# Side-chain requirements of a minibinder against a Thiaminase-2/PQQC domain-containing protein

Target sequence: MANGKLSLACFRLALLNFYPLVAHFPSYMALALSKATDFTQPGVTESRDWLIQNIKIEERHLNWYRDWAVGFGLTVDELDRVTPPVEMNAVNHFLWNMNYRSSLAECLAATNLAIEWATGDWSIQVYKGINAYIDHPEVNINKRSLAWLRAHAHYDDLHPYEAMELIKRLCDHQPELQTKAFKAAREGLEYYELALDYCYKQHA

Starting binder sequence: MTKKEKKKSIVENLEKRLPEDQKRIVILLNFVLNFVSDDEDVKEIGMELLRYLKRNHPFFAPAIEELLEVLK

Folding the sequences together gives this model.
């Protein structure tokens, strides 16, 4: 995928099938935000303020993603109707469950540390290979089409680092919570990897 | 040198050599260093994260193998 070795059809399917993760990211964060209620606990006020600000940013990023997908020949109707394959949809079920049921620290570890980190890592690889598609007759890319990719591929945004610092404060003097957050981040990376491995297997 | 000091030194040396667009790997490495403990179950979580990084970023495998040795 990242090196432009995928057919346009396979890359288009990847954009389509990852859309629910991008589209629901503000909702996962809103569920996490709902847990930021005990202001006497370290890190809760800071996490609340951070989530409020960054939910709005992720909503803006969703519009950029749509422009990108449309530039690659998808329609908004296709995006809004997609049900990804089970292997690619598992991360979405994990994030819904995590952000609904678990502690604020676990939510941030899975969502804003692990998944954001992994998304950025993928975006860097895609950015390196994007030029292989420019000459394809079905691709219509402009500056707006790449806004999502630029925002996630360049290290101008330290969201995963900021999430780590929030998690550290939330877990201060709470070693059991620290372990749960550590495990949640590992699980998030594993579910994201499952989705990517499925995309790669479809192209082999 | 303590295990904590050795782990920190490995990450700092790696960070000095990283291209700008790959410095985000240090974020995940620091997450491991901040969250790992002497508890064997927690060490295994940290080692699983390091193995994830190794298989997804082979260029950094030597530094990651050093960290794995320190953790065990």
């Amino acid at each position: 995928m990242a090196n432009g070795k995928l057919s346009l059809a396979c890359f288009r399917l990847a954009l389509l099938n990852f859309y629910p993760l991008v589209a629901h990211f503000p909702s996962y964060m809103a569920l996490a935000l709902s847990k930021a209620t005990d202001f006497t606990q370290p890190g809760v006020t800071e996490s609340r303020d951070w989530l409020i600000q960054n939910i709005k940013i992720e909503e803006r990023h969703l519009n950029w993603y749509r422009d990108w997908a449309v530039g690659f020949g998808l329609t908004v109707d296709e995006l809004d109707r997609v049900t990804p394959p089970v292997e690619m949809n598992a991360v979405n079920h994990f994030l819904w469950n995590m952000n609904y049921r678990s502690s604020l620290a676990e939510c941030l570890a899975a969502t804003n540390l692990a998944i954001e980190w992994a998304t950025g890592d993928w975006s860097i690889q895609v950015y390196k290979g994007i030029n292989a598609y420019i000459d394809h007759p079905e691709v219509n890319i402009n500056k707006r089409s790449l806004a999502w990719l630029r925002a996630h591929a360049h290290y101008d945004d330290l969201h995963p680092y900021e999430a780590m610092e929030l998690i550290k404060r939330l877990c201060d003097h709470q070693p059991e919570l620290q372990t749960k957050a550590f495990k949640a981040a590992r699980e998030g990376l594993e579910y994201y990897e499952l989705a990517l491995d499925y995309c790669y297997k479809q192209h082999a | 040198m303590t295990k904590k000091e050795k782990k920190k030194s490995i990450v700092e040396n790696l960070e000095k050599r990283l291209p700008e667009d790959q410095k985000r790997i240090v974020i995940l490495l620091n997450f491991v260093l901040n969250f790992v403990s002497d508890d064997e179950d927690v060490k295994e979580i940290g080692m699983e994260l390091l193995r994830y990084l190794k298989r997804n970023h082979p260029f950094f495998a030597p530094a990651i193998e050093e960290l794995l040795e320190v953790l065990k």

The target, a Thiaminase-2/PQQC domain-containing protein, presents a largely helical site. Its nonpolar residues, including Leu113, Trp117, Met164, Phe182 and Leu189, lie alongside charged ones such as Lys128, Arg186, Glu190 and Glu193. The 72-residue minibinder meets this surface with its second and third helices. Throughout, residues numbered above 100 belong to the target, and the rest to the binder.

All structures and binding outcomes here are in silico predictions, drawn from a model of the interface rather than from measurement. Each mutant is built on and compared with the reference, the best design up to that point, which is initially the starting binder.

## Around target Trp117

On the model's reading, Lys23 to Arg is a non-event for binding. Neither side chain makes a lasting contact with the target from this position in helix 2, and the exchange preserves the positive charge. The reference keeps Lys23.

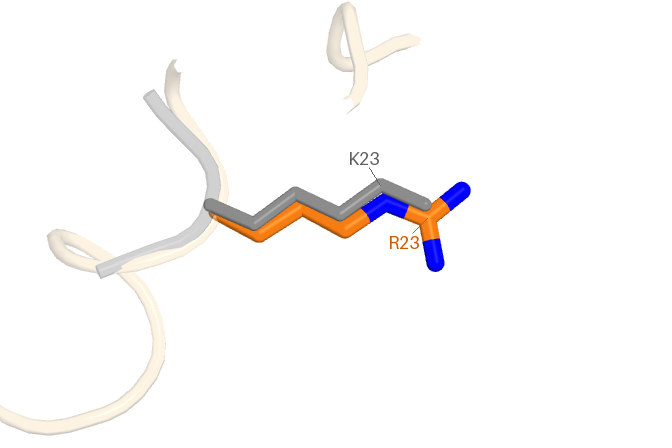
Lys23 to Arg, with no target residue near enough to draw; close-ups show the old side chain in gray, the new one in orange and any target residues in blue. Each close-up shows one of several predicted models, with close polar atoms joined by dashes; the text counts only contacts that most of the models share.

If the binder is given Tyr52 to Glu, it is predicted to bind the target far worse. The tyrosine, in helix 3, rests against target Trp117, Leu189 and Glu193, whereas the mutant cannot be placed reliably on the target. Glutamate removes a broad ring and would bring a negative charge close to Glu193, either of which could account for the loss. Tyr52 stays.

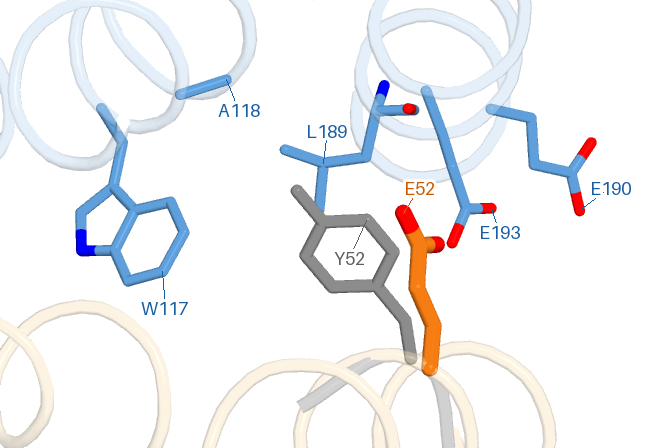
Tyr52 to Glu, overlaid on the reference pose, with target Trp117, Leu189, Glu190 and Glu193.

If the binder undergoes Leu28 to His, its complex with the target is expected to form far less readily. Leucine reaches from helix 2 to target Trp117 and Leu189, and with histidine the model finds no dependable binding arrangement. The rigid imidazole ring may fit this space poorly, so polarity alone need not be the cause. The mutation is set aside.

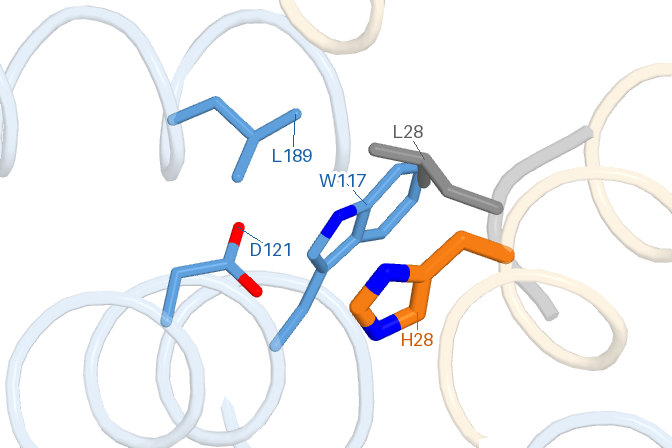
Leu28 to His, with target Trp117, Asp121 and Leu189.

## Along helix 2

For the binder carrying Phe31 to Tyr, the predicted association is strongly disfavored relative to the reference. Phe31 sits among target Leu113, Met164, Phe182 and Ala185, but the mutant docks differently, with Tyr31 against Leu158. Since the two side chains differ only by a hydroxyl, this nonpolar pocket probably lacks the room or the hydrogen-bonding partner for that group. Phe31 is retained.

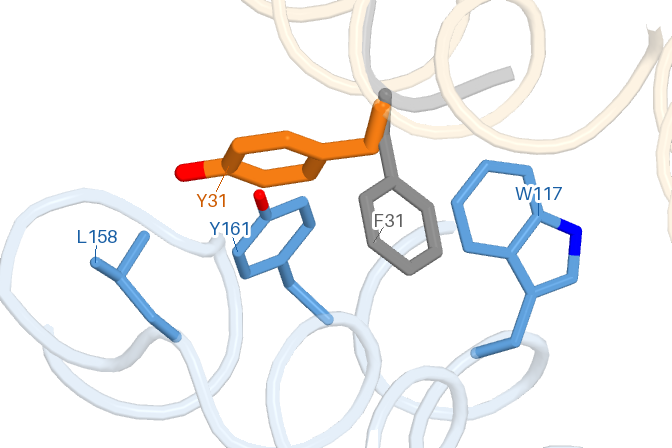
Phe31 to Tyr, with the old binder overlaid on the new pose, beside target Trp117, Leu158 and Tyr161.

Asp21 to Val, applied to this binder, yields a far looser predicted complex. The aspartate, early in helix 2, only grazes target Ile124 and Lys128, and valine makes no persistent contact. Elsewhere, binder Leu28 loses Leu189, while Phe35 gains Cys171 but gives up its backbone hydrogen bond to Gln178. The penalty is large for so marginal a contact, which suggests a role for the negative charge near Lys128, or a helix that accommodates branched valine poorly. Asp21 remains.

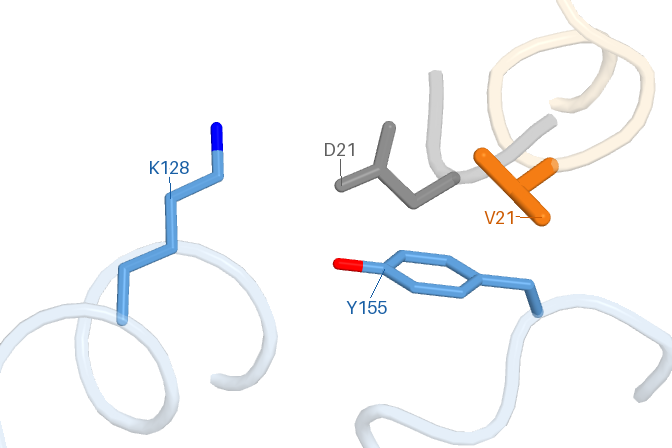
Asp21 to Val, with target Lys128 and Tyr155.

With Asp21 to Ile and Leu28 to Val both present, the binder's modelled hold on the target loosens greatly. No trustworthy complex emerges. The pair removes the charge near target Lys128 and shortens the side chain that meets Trp117 and Leu189, while introducing two β-branched residues, which tend to suit helices less well. Their contributions cannot be separated, and neither is kept.

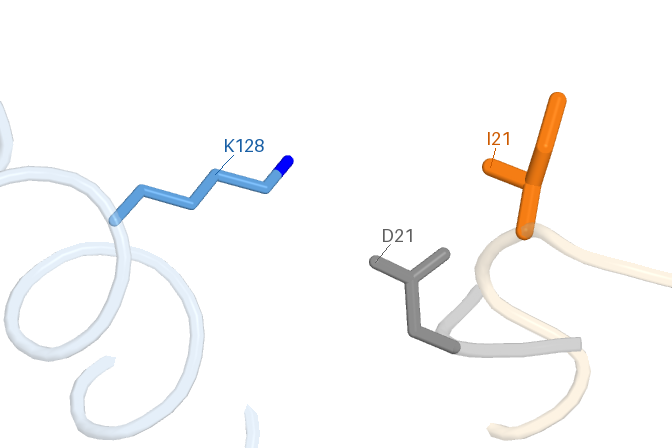
Asp21 to Ile in the double mutant, overlaid on the reference pose, with target Lys128.

## The helix 3 face and the scaffold

As the model sees it, Asn56 to Lys is a gain for binding. Asparagine, late in helix 3, forms a hydrogen bond with target Glu193. Lysine both lies against that residue and forms a salt bridge with it, so complementary charge is a plausible source of the gain. Helix 2 also resettles: Leu28 trades Leu189 for Leu113, Phe31 adds Ile167 and Ala181, Arg24 leaves Ile124, and Ile27 leaves Trp117. This mutant becomes the reference.

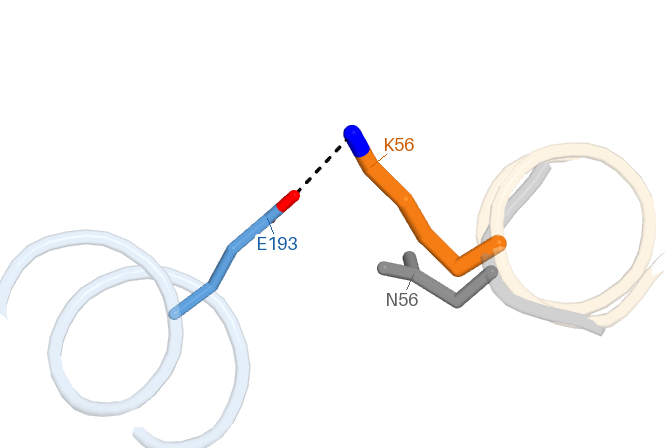
Asn56 to Lys, with the old binder overlaid on the new pose, beside target Glu193.

Given Asp41 to Thr and Ile45 to Ala, the binder is expected to bind the target better. Thr41 settles against target Thr179, which aspartate only brushes. Ala45 keeps the isoleucine's contacts with Thr179 and Phe182 but not with Lys183. Binder Glu48 gains a salt bridge to Arg186, and Val42 loses its packing against Thr179. A smaller residue at position 45 may let helix 3 seat more comfortably, although neither mutation can be credited alone. Both are carried forward.

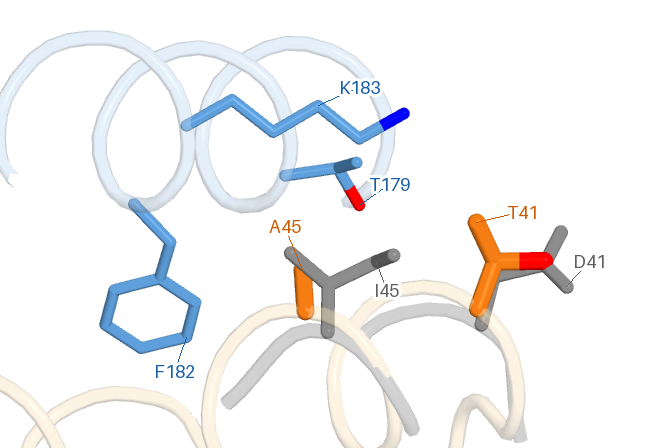
Asp41 to Thr and Ile45 to Ala, with target Thr179, Phe182 and Lys183.

If the binder undergoes Lys7 to Phe, the complex is predicted to form far more readily. Position 7 lies in helix 1, where neither residue steadily touches the target, and the only new contact is between binder Ala45 and target Lys183. The contacts do not explain so large a gain, though an effect on the binder's own fold is possible. Phe7 joins the reference.

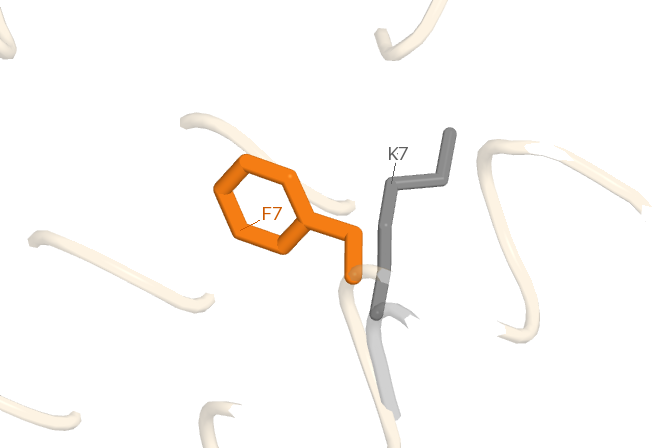
Lys7 to Phe, with no target residue close enough to be shown.

For the binder carrying Val42 to Met, association is computed to be less favorable than for the reference. Both residues reach from helix 3 to target Pro175, Gln178 and Phe182. With methionine, however, the backbone hydrogen bond to Thr179 disappears, as does the packing of binder Thr41 against that residue. The longer side chain may displace this end of the helix, and Val42 stays.

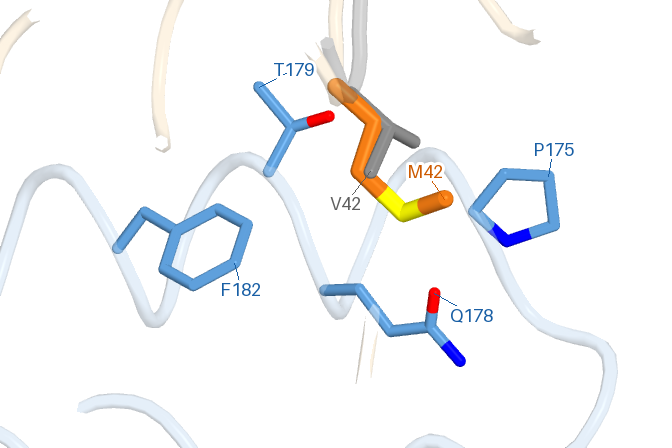
Val42 to Met, with target Pro175, Gln178, Thr179 and Phe182.

## Near target Leu113

Applied to the reference, Ile27 to Leu yields a binder of about equal predicted affinity. Leucine preserves this helix 2 position's contacts with target Trp117, Pro160 and Tyr161, and adds Leu113 and Met164. The wider reach brings no evident advantage, suggesting that either isomer covers the patch adequately. Ile27 is kept.

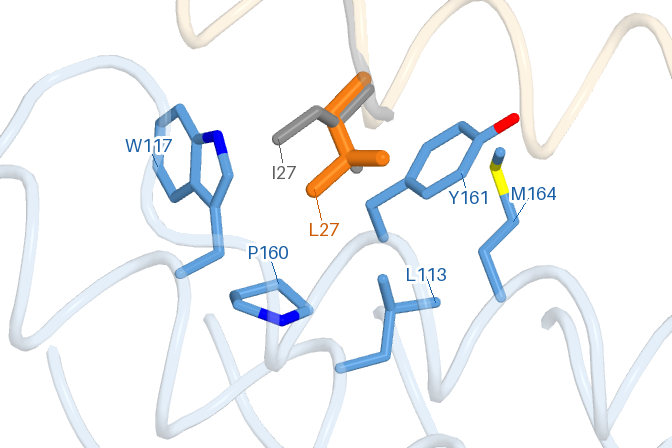
Ile27 to Leu, with target Leu113, Trp117, Pro160, Tyr161 and Met164.

With Leu28 to Gln in place, the binder's modelled grip on the target holds. Glutamine still lies against target Trp117 and replaces leucine's packing against Leu113 with a hydrogen bond to its backbone. Binder Phe31 loses Ile167, and His57 loses Trp117. Flexible glutamine may satisfy its polar group where histidine cannot, although the two are assessed on different references. Leu28 remains.

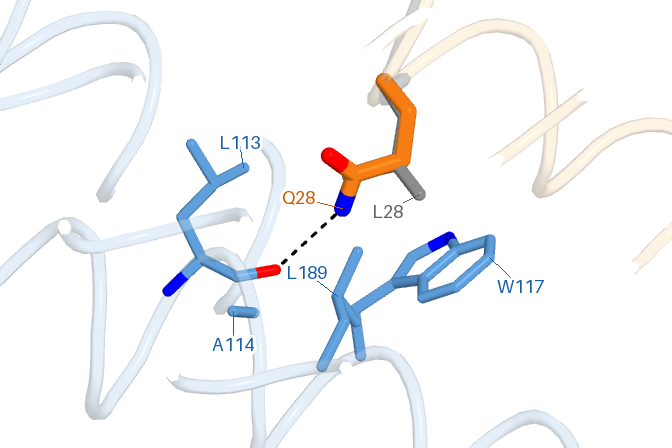
Leu28 to Gln, with target Leu113, Ala114, Trp117 and Leu189.

## The acidic edge at target Glu193

By the model's account, Tyr52 to Phe makes little difference to binding. The ring stays against target Leu189, Glu190 and Glu193, but loses contact with Arg186 and the hydrogen bonds to Glu193 and the Leu189 backbone. Binder Lys56 gains a salt bridge to Asp197, which may compensate. Set beside the glutamate mutant, this suggests that the ring matters more than its hydroxyl. The reference is unchanged.

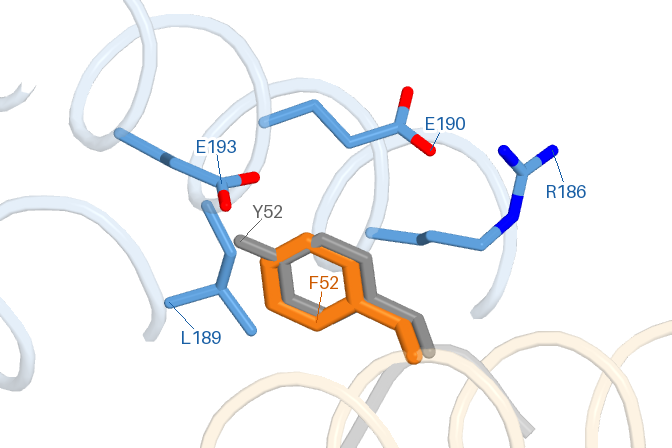
Tyr52 to Phe, with target Arg186, Leu189, Glu190 and Glu193.

If the binder is given Tyr52 to Phe together with Lys56 to Arg, it is expected to bind much as the reference does. Phe52 makes the same contacts as in the single mutant. Arg56 keeps lysine's packing and salt bridge with target Glu193 and also pairs with Asp197. Either positive side chain appears to suit this acidic edge, and neither mutation is adopted.

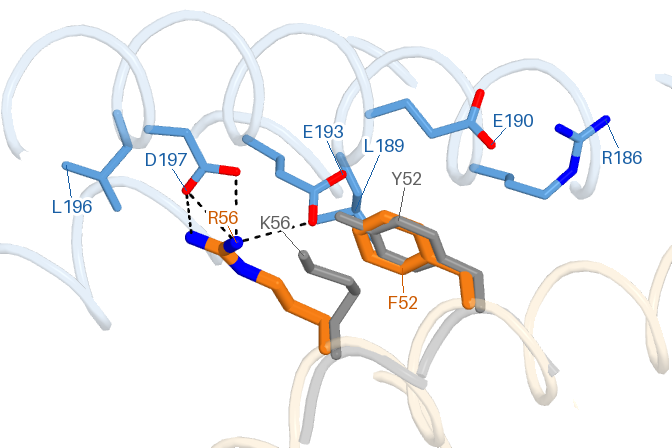
Tyr52 to Phe and Lys56 to Arg, with target Leu189, Glu190, Glu193 and Asp197.

## Beside target Phe182 and Met164

Should the binder undergo Ala45 to Met, its complex is predicted to form far less readily. Methionine retains target Phe182 and Lys183 but loses Thr179. Binder Val42 gains packing against Thr179, Leu53 reaches Trp117, and Arg24 forms a hydrogen bond to the Glu116 backbone. Meanwhile, Ile25 loses Trp117, and Phe31 loses Ile167 and Ala181. Bulk here may shift both helices, consistent with the earlier gain from the pair that includes Ile45 to Ala. Ala45 stays.

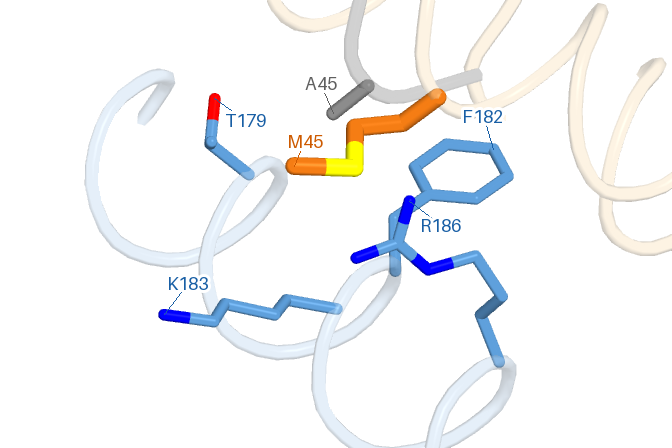
Ala45 to Met, with target Thr179, Phe182, Lys183 and Arg186.

For the binder carrying Asn30 to Gln and Gly46 to Ala, the computed association is on par with the reference. In helix 2, Gln30 lies against target Met164 just as asparagine does. In helix 3, Ala46 rests on Phe182, which glycine scarcely reaches. These small additions seem to fit without benefit, and neither is carried forward.

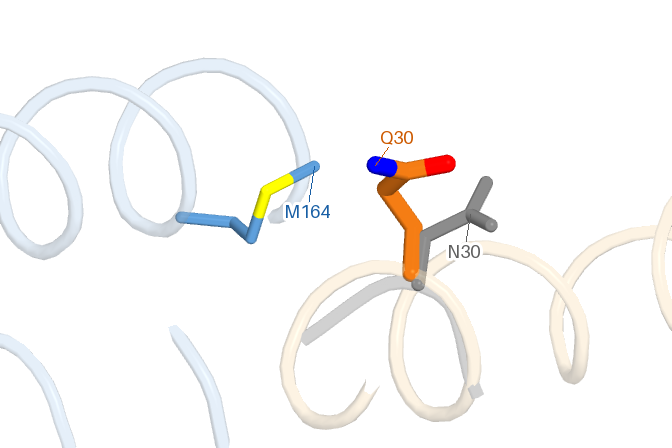
Asn30 to Gln in the double mutant, with target Met164.

## The interface as a whole

The best design combines Lys7 to Phe, Asp41 to Thr, Ile45 to Ala and Asn56 to Lys. It is predicted to bind far better than the starting binder, and its interface is modelled with confidence.

Final binder sequence: MTKKEKFKSIVENLEKRLPEDQKRIVILLNFVLNFVSDDETVKEAGMELLRYLKRKHPFFAPAIEELLEVLK

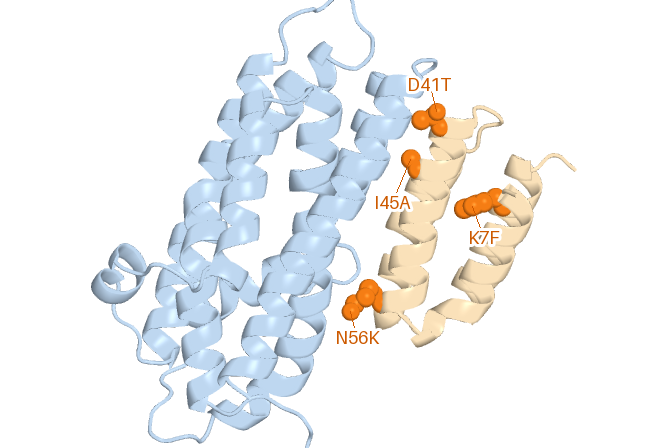
The final complex, with the target in pale blue, the binder in pale orange and the side chains that differ from the start as orange spheres.

The predictions favor a largely nonpolar interface edged by complementary charges. On helix 2, they favor phenylalanine at position 31 between target Leu113, Met164 and Phe182, isoleucine or leucine at 27, and leucine or glutamine at 28 against Trp117. Aspartate is preferred at 21, where it forms a salt bridge with Lys128 in the final model. Binder Arg24 and Phe35 also make broad contacts, though neither is varied.

On helix 3, the predictions favor compact residues facing target Thr179 and Phe182, namely Val42 and the combination of Thr41 with Ala45. Further along, they favor an aromatic ring at 52 and lysine or arginine at 56, opposite Glu193. Phe7 helps from outside the interface, for reasons that remain unclear. The substitutions to avoid, on the same computed evidence, are a branched nonpolar residue at 21, histidine at 28, tyrosine at 31, methionine at 42 or 45, and glutamate at 52.